The starting design is a nanobody against a DUF4279 domain-containing protein from Planctomycetia. Every structure and binding outcome here is a prediction from a modelled complex, and none is measured.

Target: MESSYANTDFDLRSSKPFDVLNAELSDACCILHYAESKDGTWSASYEADRLNDSATNDILAFIGVLDRLTEVAKQQLIECTTRDFNVGVNCWDTWGYNIGLSASTVSAVANVGCSISFTLYPMREPDGTPKIDEDGG

Starting nanobody: QVQLVQSGGGLVQAGGSLRLSCAASVRIPRTIIMGWYRQAPGKQRELVADITYDGSTNYADSGKGRFTISRDNAKNTVYLQMNRLKPEDTAVYYCHAIREIGHGIEAWGQGTQVTVSS

The two are predicted to dock like this:
């Protein structure tokens, strides 16, 4: 099995609600969640509205949305404690999996005050058996 | 966040056809797999078919060759076309959406009765 790009989520955390930002992001992107945690912090996650084949393309799509936010939404974005592009990789039997971001992409992320992180999804159990897509629930 | 609203179903004679529809309340992320399950009285809920964003399909043996799953991503809707229906297909049919990476999502439609008379 070959390792592959899975997705990029845009993740937000804040000490207070960001309803205007959430409404604008939900209109332009696919909302995954927007909720208050037990400790009073607010979090949300979004996926880009269109299928993209790379982290760069998903990130640039999000940056386009962020550039078009209203002033109120931009203020709510600045107030978030986490503003992160989380890049997911499905990890299989590949010798190595190279996922790169150009200097211009990294610069664009920094210019909007966001970070980049990676989640590596192991597709095999520790005993080497593949994880089965089991919907036996 | 994701809510699924089903339509279609009803009573049909053996050999007939029905089309089930399931519309999502928000745009469906590409990482969500959509599908149909069914549950006959006294039986466990079983997969009928599922479909990925890019159109890859998987069918259970019971409906293979007779049932077709499709999706219209612009309408946030998934369909199950059921042809050559048999009395054994009588069940409540449930739309299903699942995301198993990042922030997990699982949602079920309200269910629709399909009854096939002999």
């Amino acid at each position: 099995m070959e390792s592959s790009y899975a997705n990029t989520d845009f993740d937000l955390r804040s000490s207070k609600p960001f309803d205007v930002l959430n409404a604008e992001l939900s209109d332009a992107c696919c909302i995954l969640h927007y909720a208050e945690s037990k400790d009073g912090t607010w979090s949300a996650s979004y996926e880009a509205d269109r299928l993209n084949d790379s982290a760069t393309n998903d990130i640039l799509a999000f940056i386009g949305v962020l550039d078009r936010l209203t002033e109120v939404a931009k203020q709510q974005l600045i107030e978030c404690t986490t503003r992160d592009f989380n890049v997911g990789v499905n990890c299989w039997d590949t010798w190595g999996y190279n996922i790169g971001l150009s200097a211009s992409t990294v610069s664009a992320v920094a210019n909007v005050g966001c970070s980049i992180s990676f989640t590596l999804y192991p597709m095999r159990e520790p005993d080497g058996t593949p994880k089965i897509d089991e919907d036996g629930g | 966040q994701v809510q699924l609203v089903q339509s279609g179903g009803g009573l049909v004679q053996a050999g007939g056809s029905l089309r089930l529809s399931c519309a999502a309340s928000v745009r469906i992320p590409r990482t969500i797999i959509m599908g149909w399950y069914r549950q006959a009285p006294g039986k466990q809920r079983e997969l009928v078919a599922d479909i990925t964003y890019d159109g890859s399909t998987n069918y259970a043996d019971s409906g293979k060759g007779r049932f077709t799953i499709s999706r219209d991503n612009a309408k946030n809707t998934v369909y199950l076309q059921m042809n050559r229906l048999k009395p054994e297909d009588t069940a409540v049919y449930y739309c299903h959406a699942i995301r198993e990476i990042g922030h997990g999502i699982e949602a079920w439609g309200q269910g629709t009765q399909v009854t096939v008379s002999s």

Residues are numbered sequentially along each chain, without antibody numbering. The binder's CDR1 runs from Arg27, by the end of a target helix, to Pro29, Arg30 and Thr31, around the target's Glu47. CDR3 lies across target strands, with binder Arg99 at the acidic Asp9 and Glu47, Ile101 and Gly102 at Tyr121, and His103 at Leu32 and His33.

## Step 1: G102T

With G102T in CDR3, the modelled interface deteriorates. Threonine keeps glycine's backbone hydrogen bond to target Tyr121 and adds one from its side chain. Its neighbours adjust: binder His103 gains contacts with target Asp9 and Asp11, while binder Ile101 leaves target Asn7.

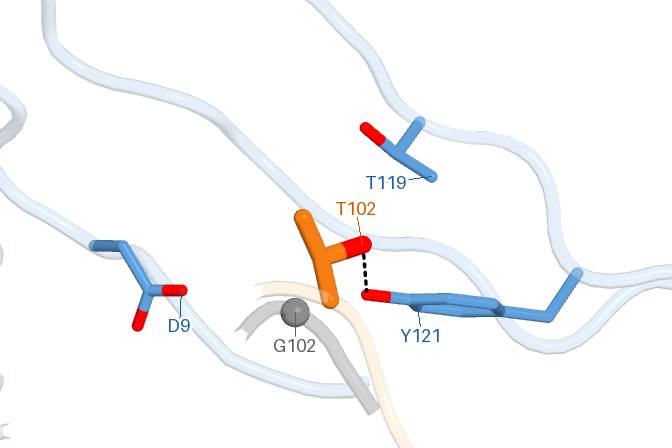
G102T beside target Asp9, Thr119 and Tyr121, with the old side chain gray, the new one orange and target residues blue. The close-ups each come from a single predicted structure, whose polar contacts are dashed; only those that persist from model to model count as bonds in the text.

## Step 2: G102S

G102S also comes out behind in the prediction. Serine reproduces threonine's bonds and rearrangements, and binder Gln1 additionally loses target His33. Since even this small side chain disturbs its neighbours, the loop may depend on glycine's compactness or backbone freedom.

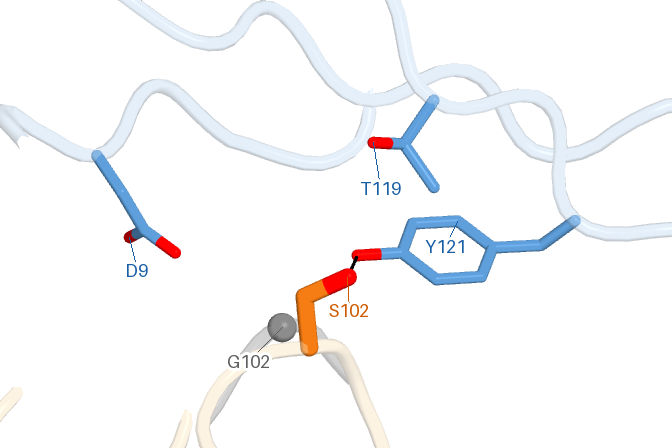
G102S with target Asp9, Thr119 and Tyr121.

## Step 3: R99Q

R99Q in CDR3 makes the design far less likely to bind, by the model. Arginine forms salt bridges with target Asp9 and Glu47 and rests against Leu32. With neutral, shorter glutamine, no reliable placement emerges, suggesting that this acidic pair needs a long, positive partner.

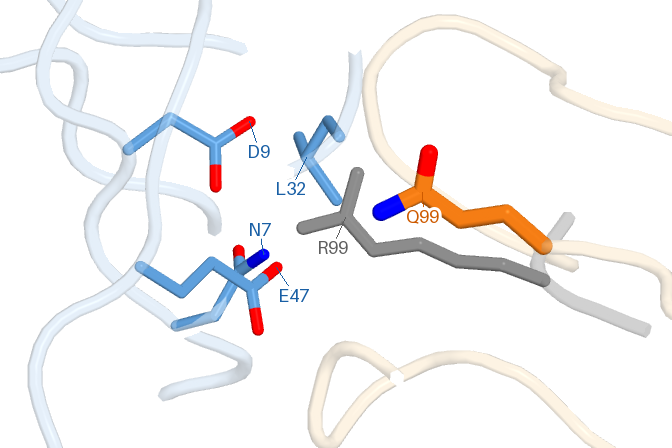
R99Q with target Asn7, Asp9, Leu32 and Glu47.

## Step 4: H103R

The CDR3 mutation H103R is inferior by the score. Histidine lies against target Leu32 and His33 and hydrogen-bonds to the latter. Arginine turns instead to Asn86 and salt bridges with Asp9 and Asp11, while binder Ile101 loses target Asn7 and binder Gly102 loses its bond to Tyr121. The new charge pairs apparently cannot repay those losses.

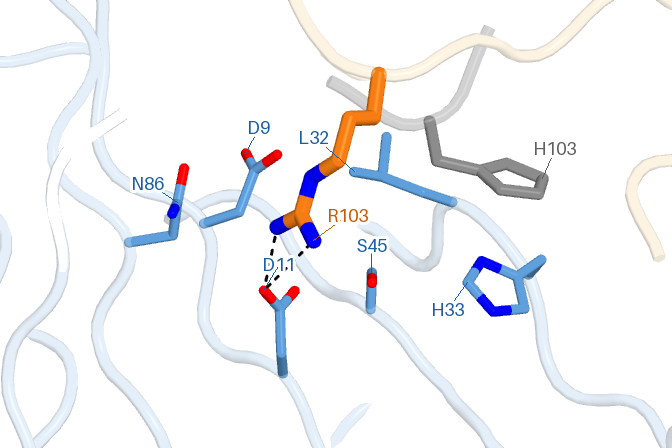
H103R with target Asp9, Asp11, Leu32, His33 and Asn86.

## Step 5: R27W

R27W in CDR1 is predicted to be severely damaging. Arginine hydrogen-bonds to the target backbone at Ser26, Asp27 and Cys29 and forms a salt bridge with Asp49. Tryptophan lacks the charge and the multiple hydrogen-bond donors for that network, and the model cannot dock the variant with confidence.

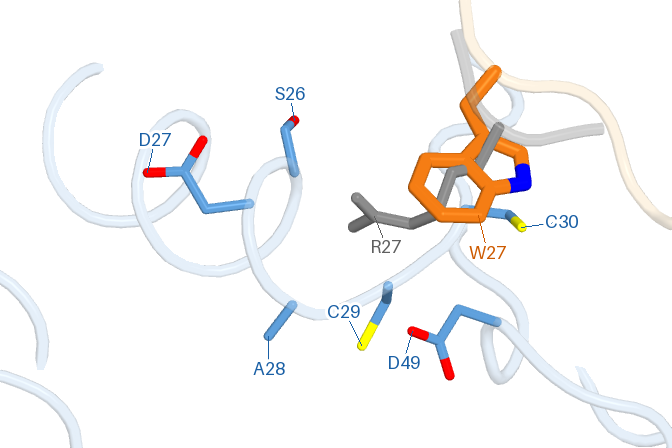
R27W with target Ser26, Asp27, Cys29 and Asp49.

## Step 6: P29I

P29I falls far behind in the prediction. This CDR1 proline nestles against target Cys30, Leu32 and Glu47, whereas the isoleucine variant has no dependable binding position. Both residues are nonpolar, so the ring's shape or its restraint on the backbone probably matters.

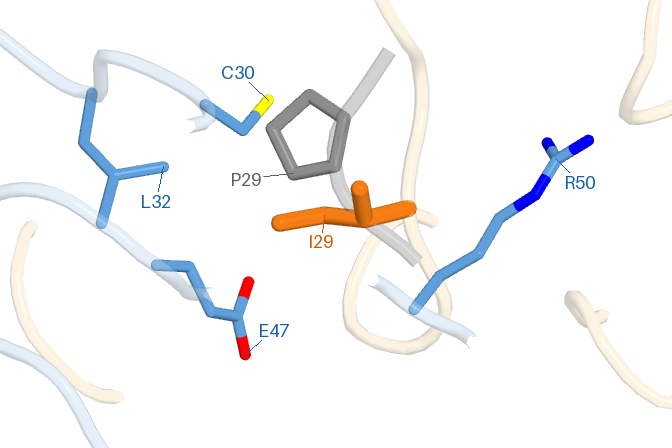
P29I with target Cys30, Leu32 and Glu47.

## Step 7: R30F

R30F in CDR1 is predicted to be tolerated, with little change. Phenylalanine preserves the backbone hydrogen bond to target Glu47 and the contact with Leu51, and also lies against Asn7, Glu47 and Arg50. Binder Arg27 loses its salt bridge to target Asp49, perhaps cancelling that gain. The starting sequence remains the working design.

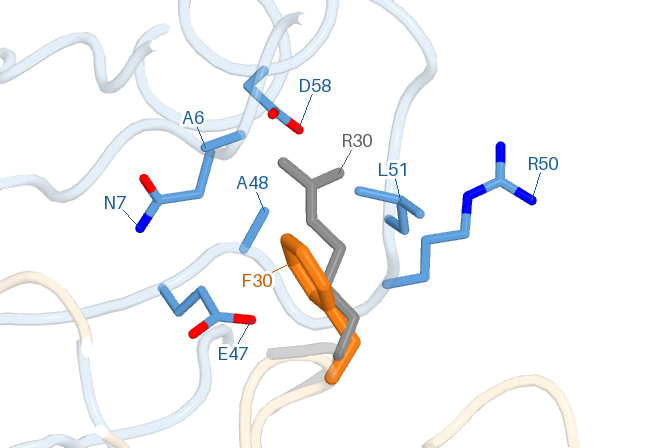
R30F with target Asn7, Glu47, Arg50 and Leu51.

## Step 8: H103Y

With H103Y, the modelled interface improves. Tyrosine stays against target Leu32 and His33, though histidine's hydrogen bond is gone. Considering that arginine left this patch, a ring that covers it seems more valuable than extra polar bonds. The working design now carries Tyr103.

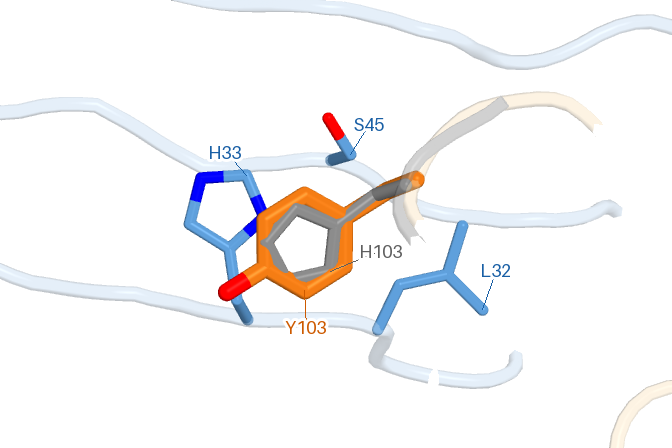
H103Y with target Leu32, His33 and Ser45.

## Step 9: E106D

E106D in CDR3 is far inferior by the score, and is dropped. Neither acid holds a steady contact with the target, yet binder Gly102 loses its backbone bond to target Tyr121. Shortening the side chain may alter the loop's shape indirectly.

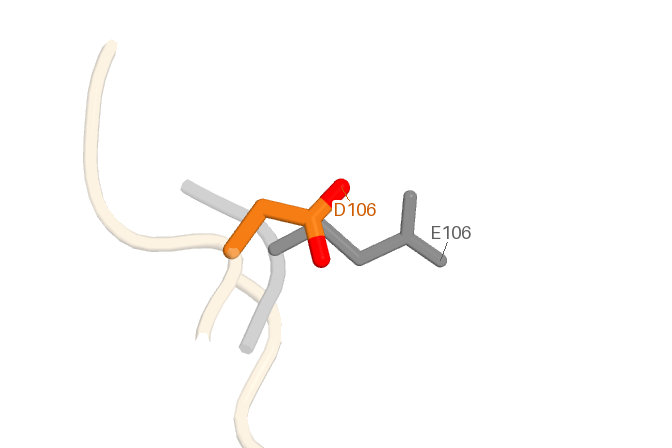
E106D, with no target residue near enough to draw.

## Step 10: I101V

I101V comes out about level in the prediction. The smaller branched side chain still touches target Asn7 and Tyr121, and binder Tyr103 gains a backbone hydrogen bond to target Asp9. Isoleucine's extra carbon seems dispensable, but the working design keeps it.

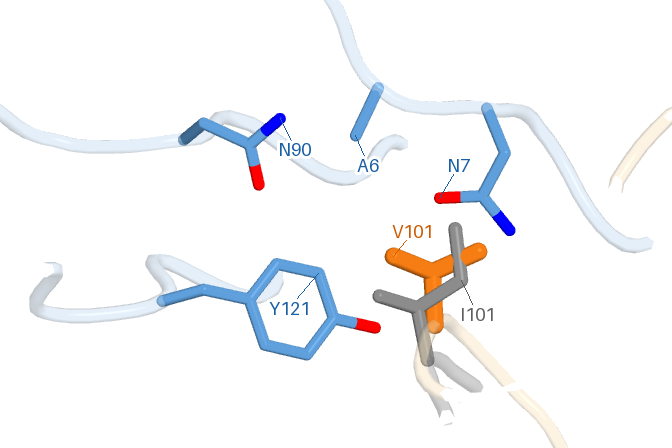
I101V with target Ala6, Asn7, Asn90 and Tyr121.

## Step 11: T31R

T31R in CDR1 is predicted to do major damage. Threonine sits against target Glu47, hydrogen-bonding through both backbone and side chain. Arginine might seem a natural partner for that acid, but the resulting complex is too uncertain to interpret. It may be too long for the site, or compete with binder Arg99.

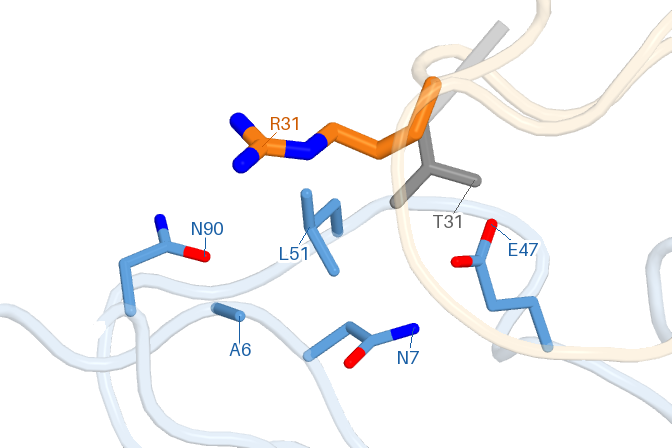
T31R with target Asn7, Glu47 and Leu51.

## Step 12: I33T

I33T leaves the design about as likely to bind, by the model. Neither isoleucine nor the more polar threonine engages the target steadily from this CDR1 position, which fits the neutral result. The mutation is not adopted here.

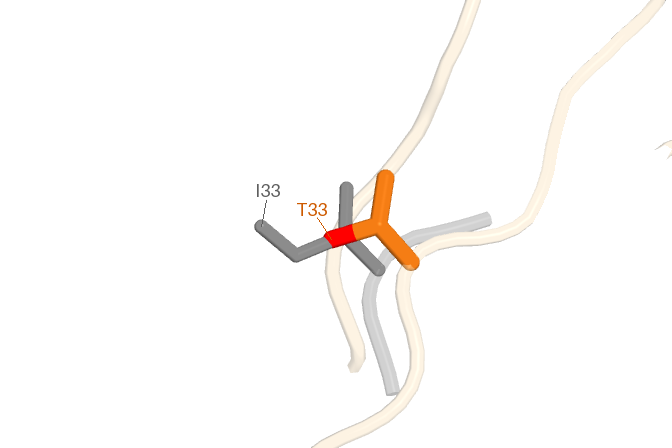
I33T, with no target residue in range to draw.

## Step 13: I28T

Under I28T, the modelled interface deteriorates sharply. Both side chains only graze target Cys30, but the nanobody shifts and its Pro29 loses contact with that cysteine. Hydrophobic Ile28 probably supports the shape of CDR1, positioning the residues on either side.

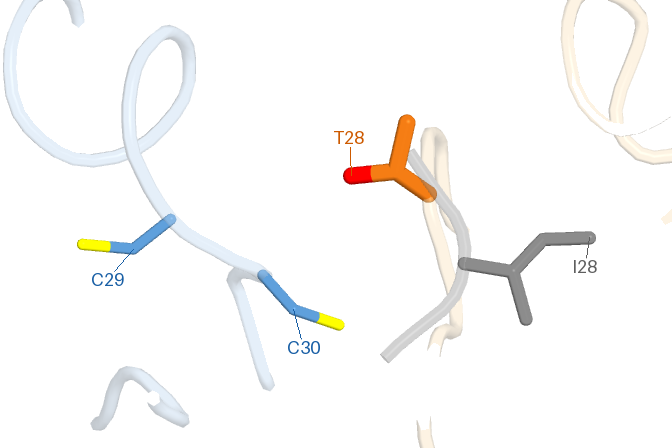
I28T with target Cys29 and Cys30.

## Step 14: I33T+E100R+E106D

The combination I33T+E100R+E106D is predicted to be advantageous. None of these binder positions has a stable target contact before or after, so the contacts do not explain the gain. E100R makes CDR3 more positive, which could suit this acidic target, but it is not tested alone and cannot take the credit. E106D, so costly by itself, evidently depends on context. All three mutations join the working design.

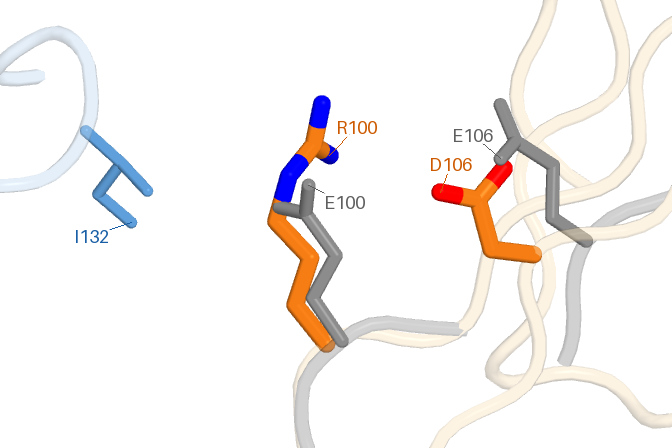
E100R and E106D with target Ile132.

## Step 15: R27F

R27F leaves the design much less likely to bind, by the model. In the working design, arginine bonds to the target backbone at Asp27 and Cys29, touches Cys30 and pairs with Asp49. Phenylalanine, like tryptophan, gives no trustworthy placement, again suggesting that aromatic bulk cannot replace this polar network.

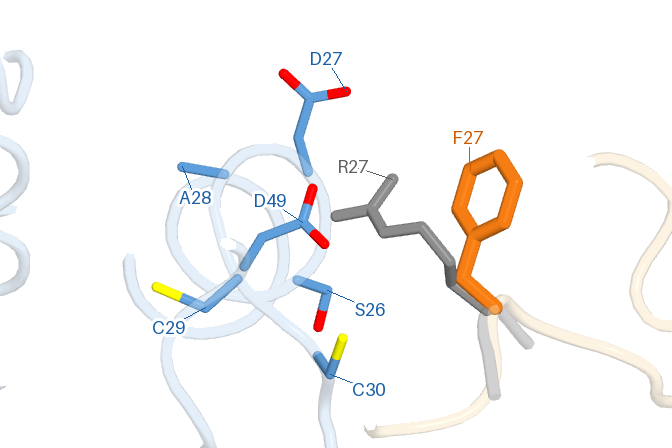
R27F, laid onto the earlier design's pose, with target Asp27, Cys29, Cys30 and Asp49.

## Step 16: I101V

On the updated working design, I101V is superior by the score and is kept. Valine retains isoleucine's contacts with target Ala6, Asn7 and Tyr121, while binder Arg30 newly reaches target Asn52. The same mutation was neutral earlier, so the benefit may be a subtle change in fit that depends on the other substitutions.

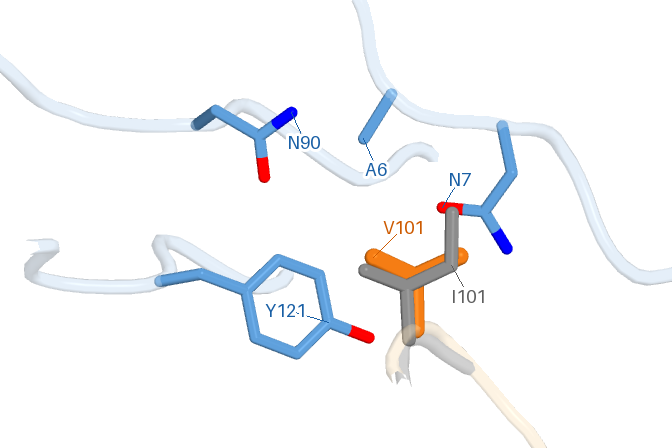
I101V with target Ala6, Asn7, Asn90 and Tyr121.

## The resulting design

The best design overall carries I33T+E100R+I101V+H103Y+E106D. It comes out far ahead of the start in the prediction, with a confidently modelled interface.

Final nanobody: QVQLVQSGGGLVQAGGSLRLSCAASVRIPRTITMGWYRQAPGKQRELVADITYDGSTNYADSGKGRFTISRDNAKNTVYLQMNRLKPEDTAVYYCHAIRRVGYGIDAWGQGTQVTVSS

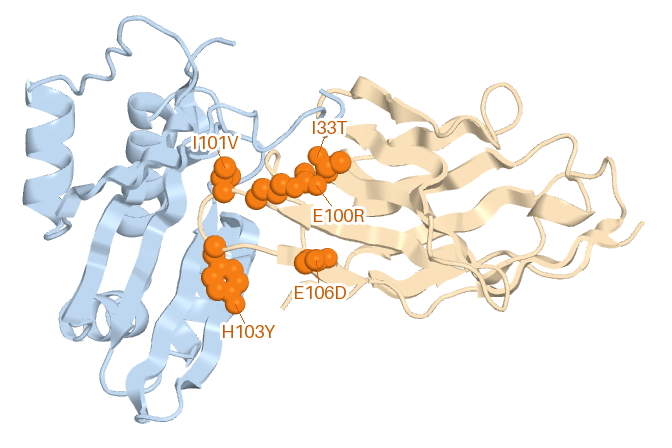
The whole final complex, with the target pale blue, the binder pale orange and the side chains that differ from the start as orange spheres.

## What this target wants

The predictions favor two arginine anchors on the binder: Arg27 for the target's Asp49 and the backbone around Asp27, and Arg99 for its Asp9 and Glu47. In CDR1 they also favor hydrophobic Ile28 as support, rigid Pro29 against target Cys30 and Leu32, and small, polar Thr31 at target Glu47. Binder position 30, which bonds through its backbone, accepts arginine or phenylalanine.

In CDR3, the model prefers a compact branched side chain at 101 and glycine at 102, both at target Tyr121, followed by tyrosine at 103 over target Leu32 and His33. It disfavors aromatics at 27, glutamine at 99, a hydroxyl side chain at 102, and arginine at 31 or 103, despite the nearby acids. Positions with little direct contact, such as 28 and 106, can still change the predicted binding greatly, so mutations there are best judged in the full sequence that will carry them.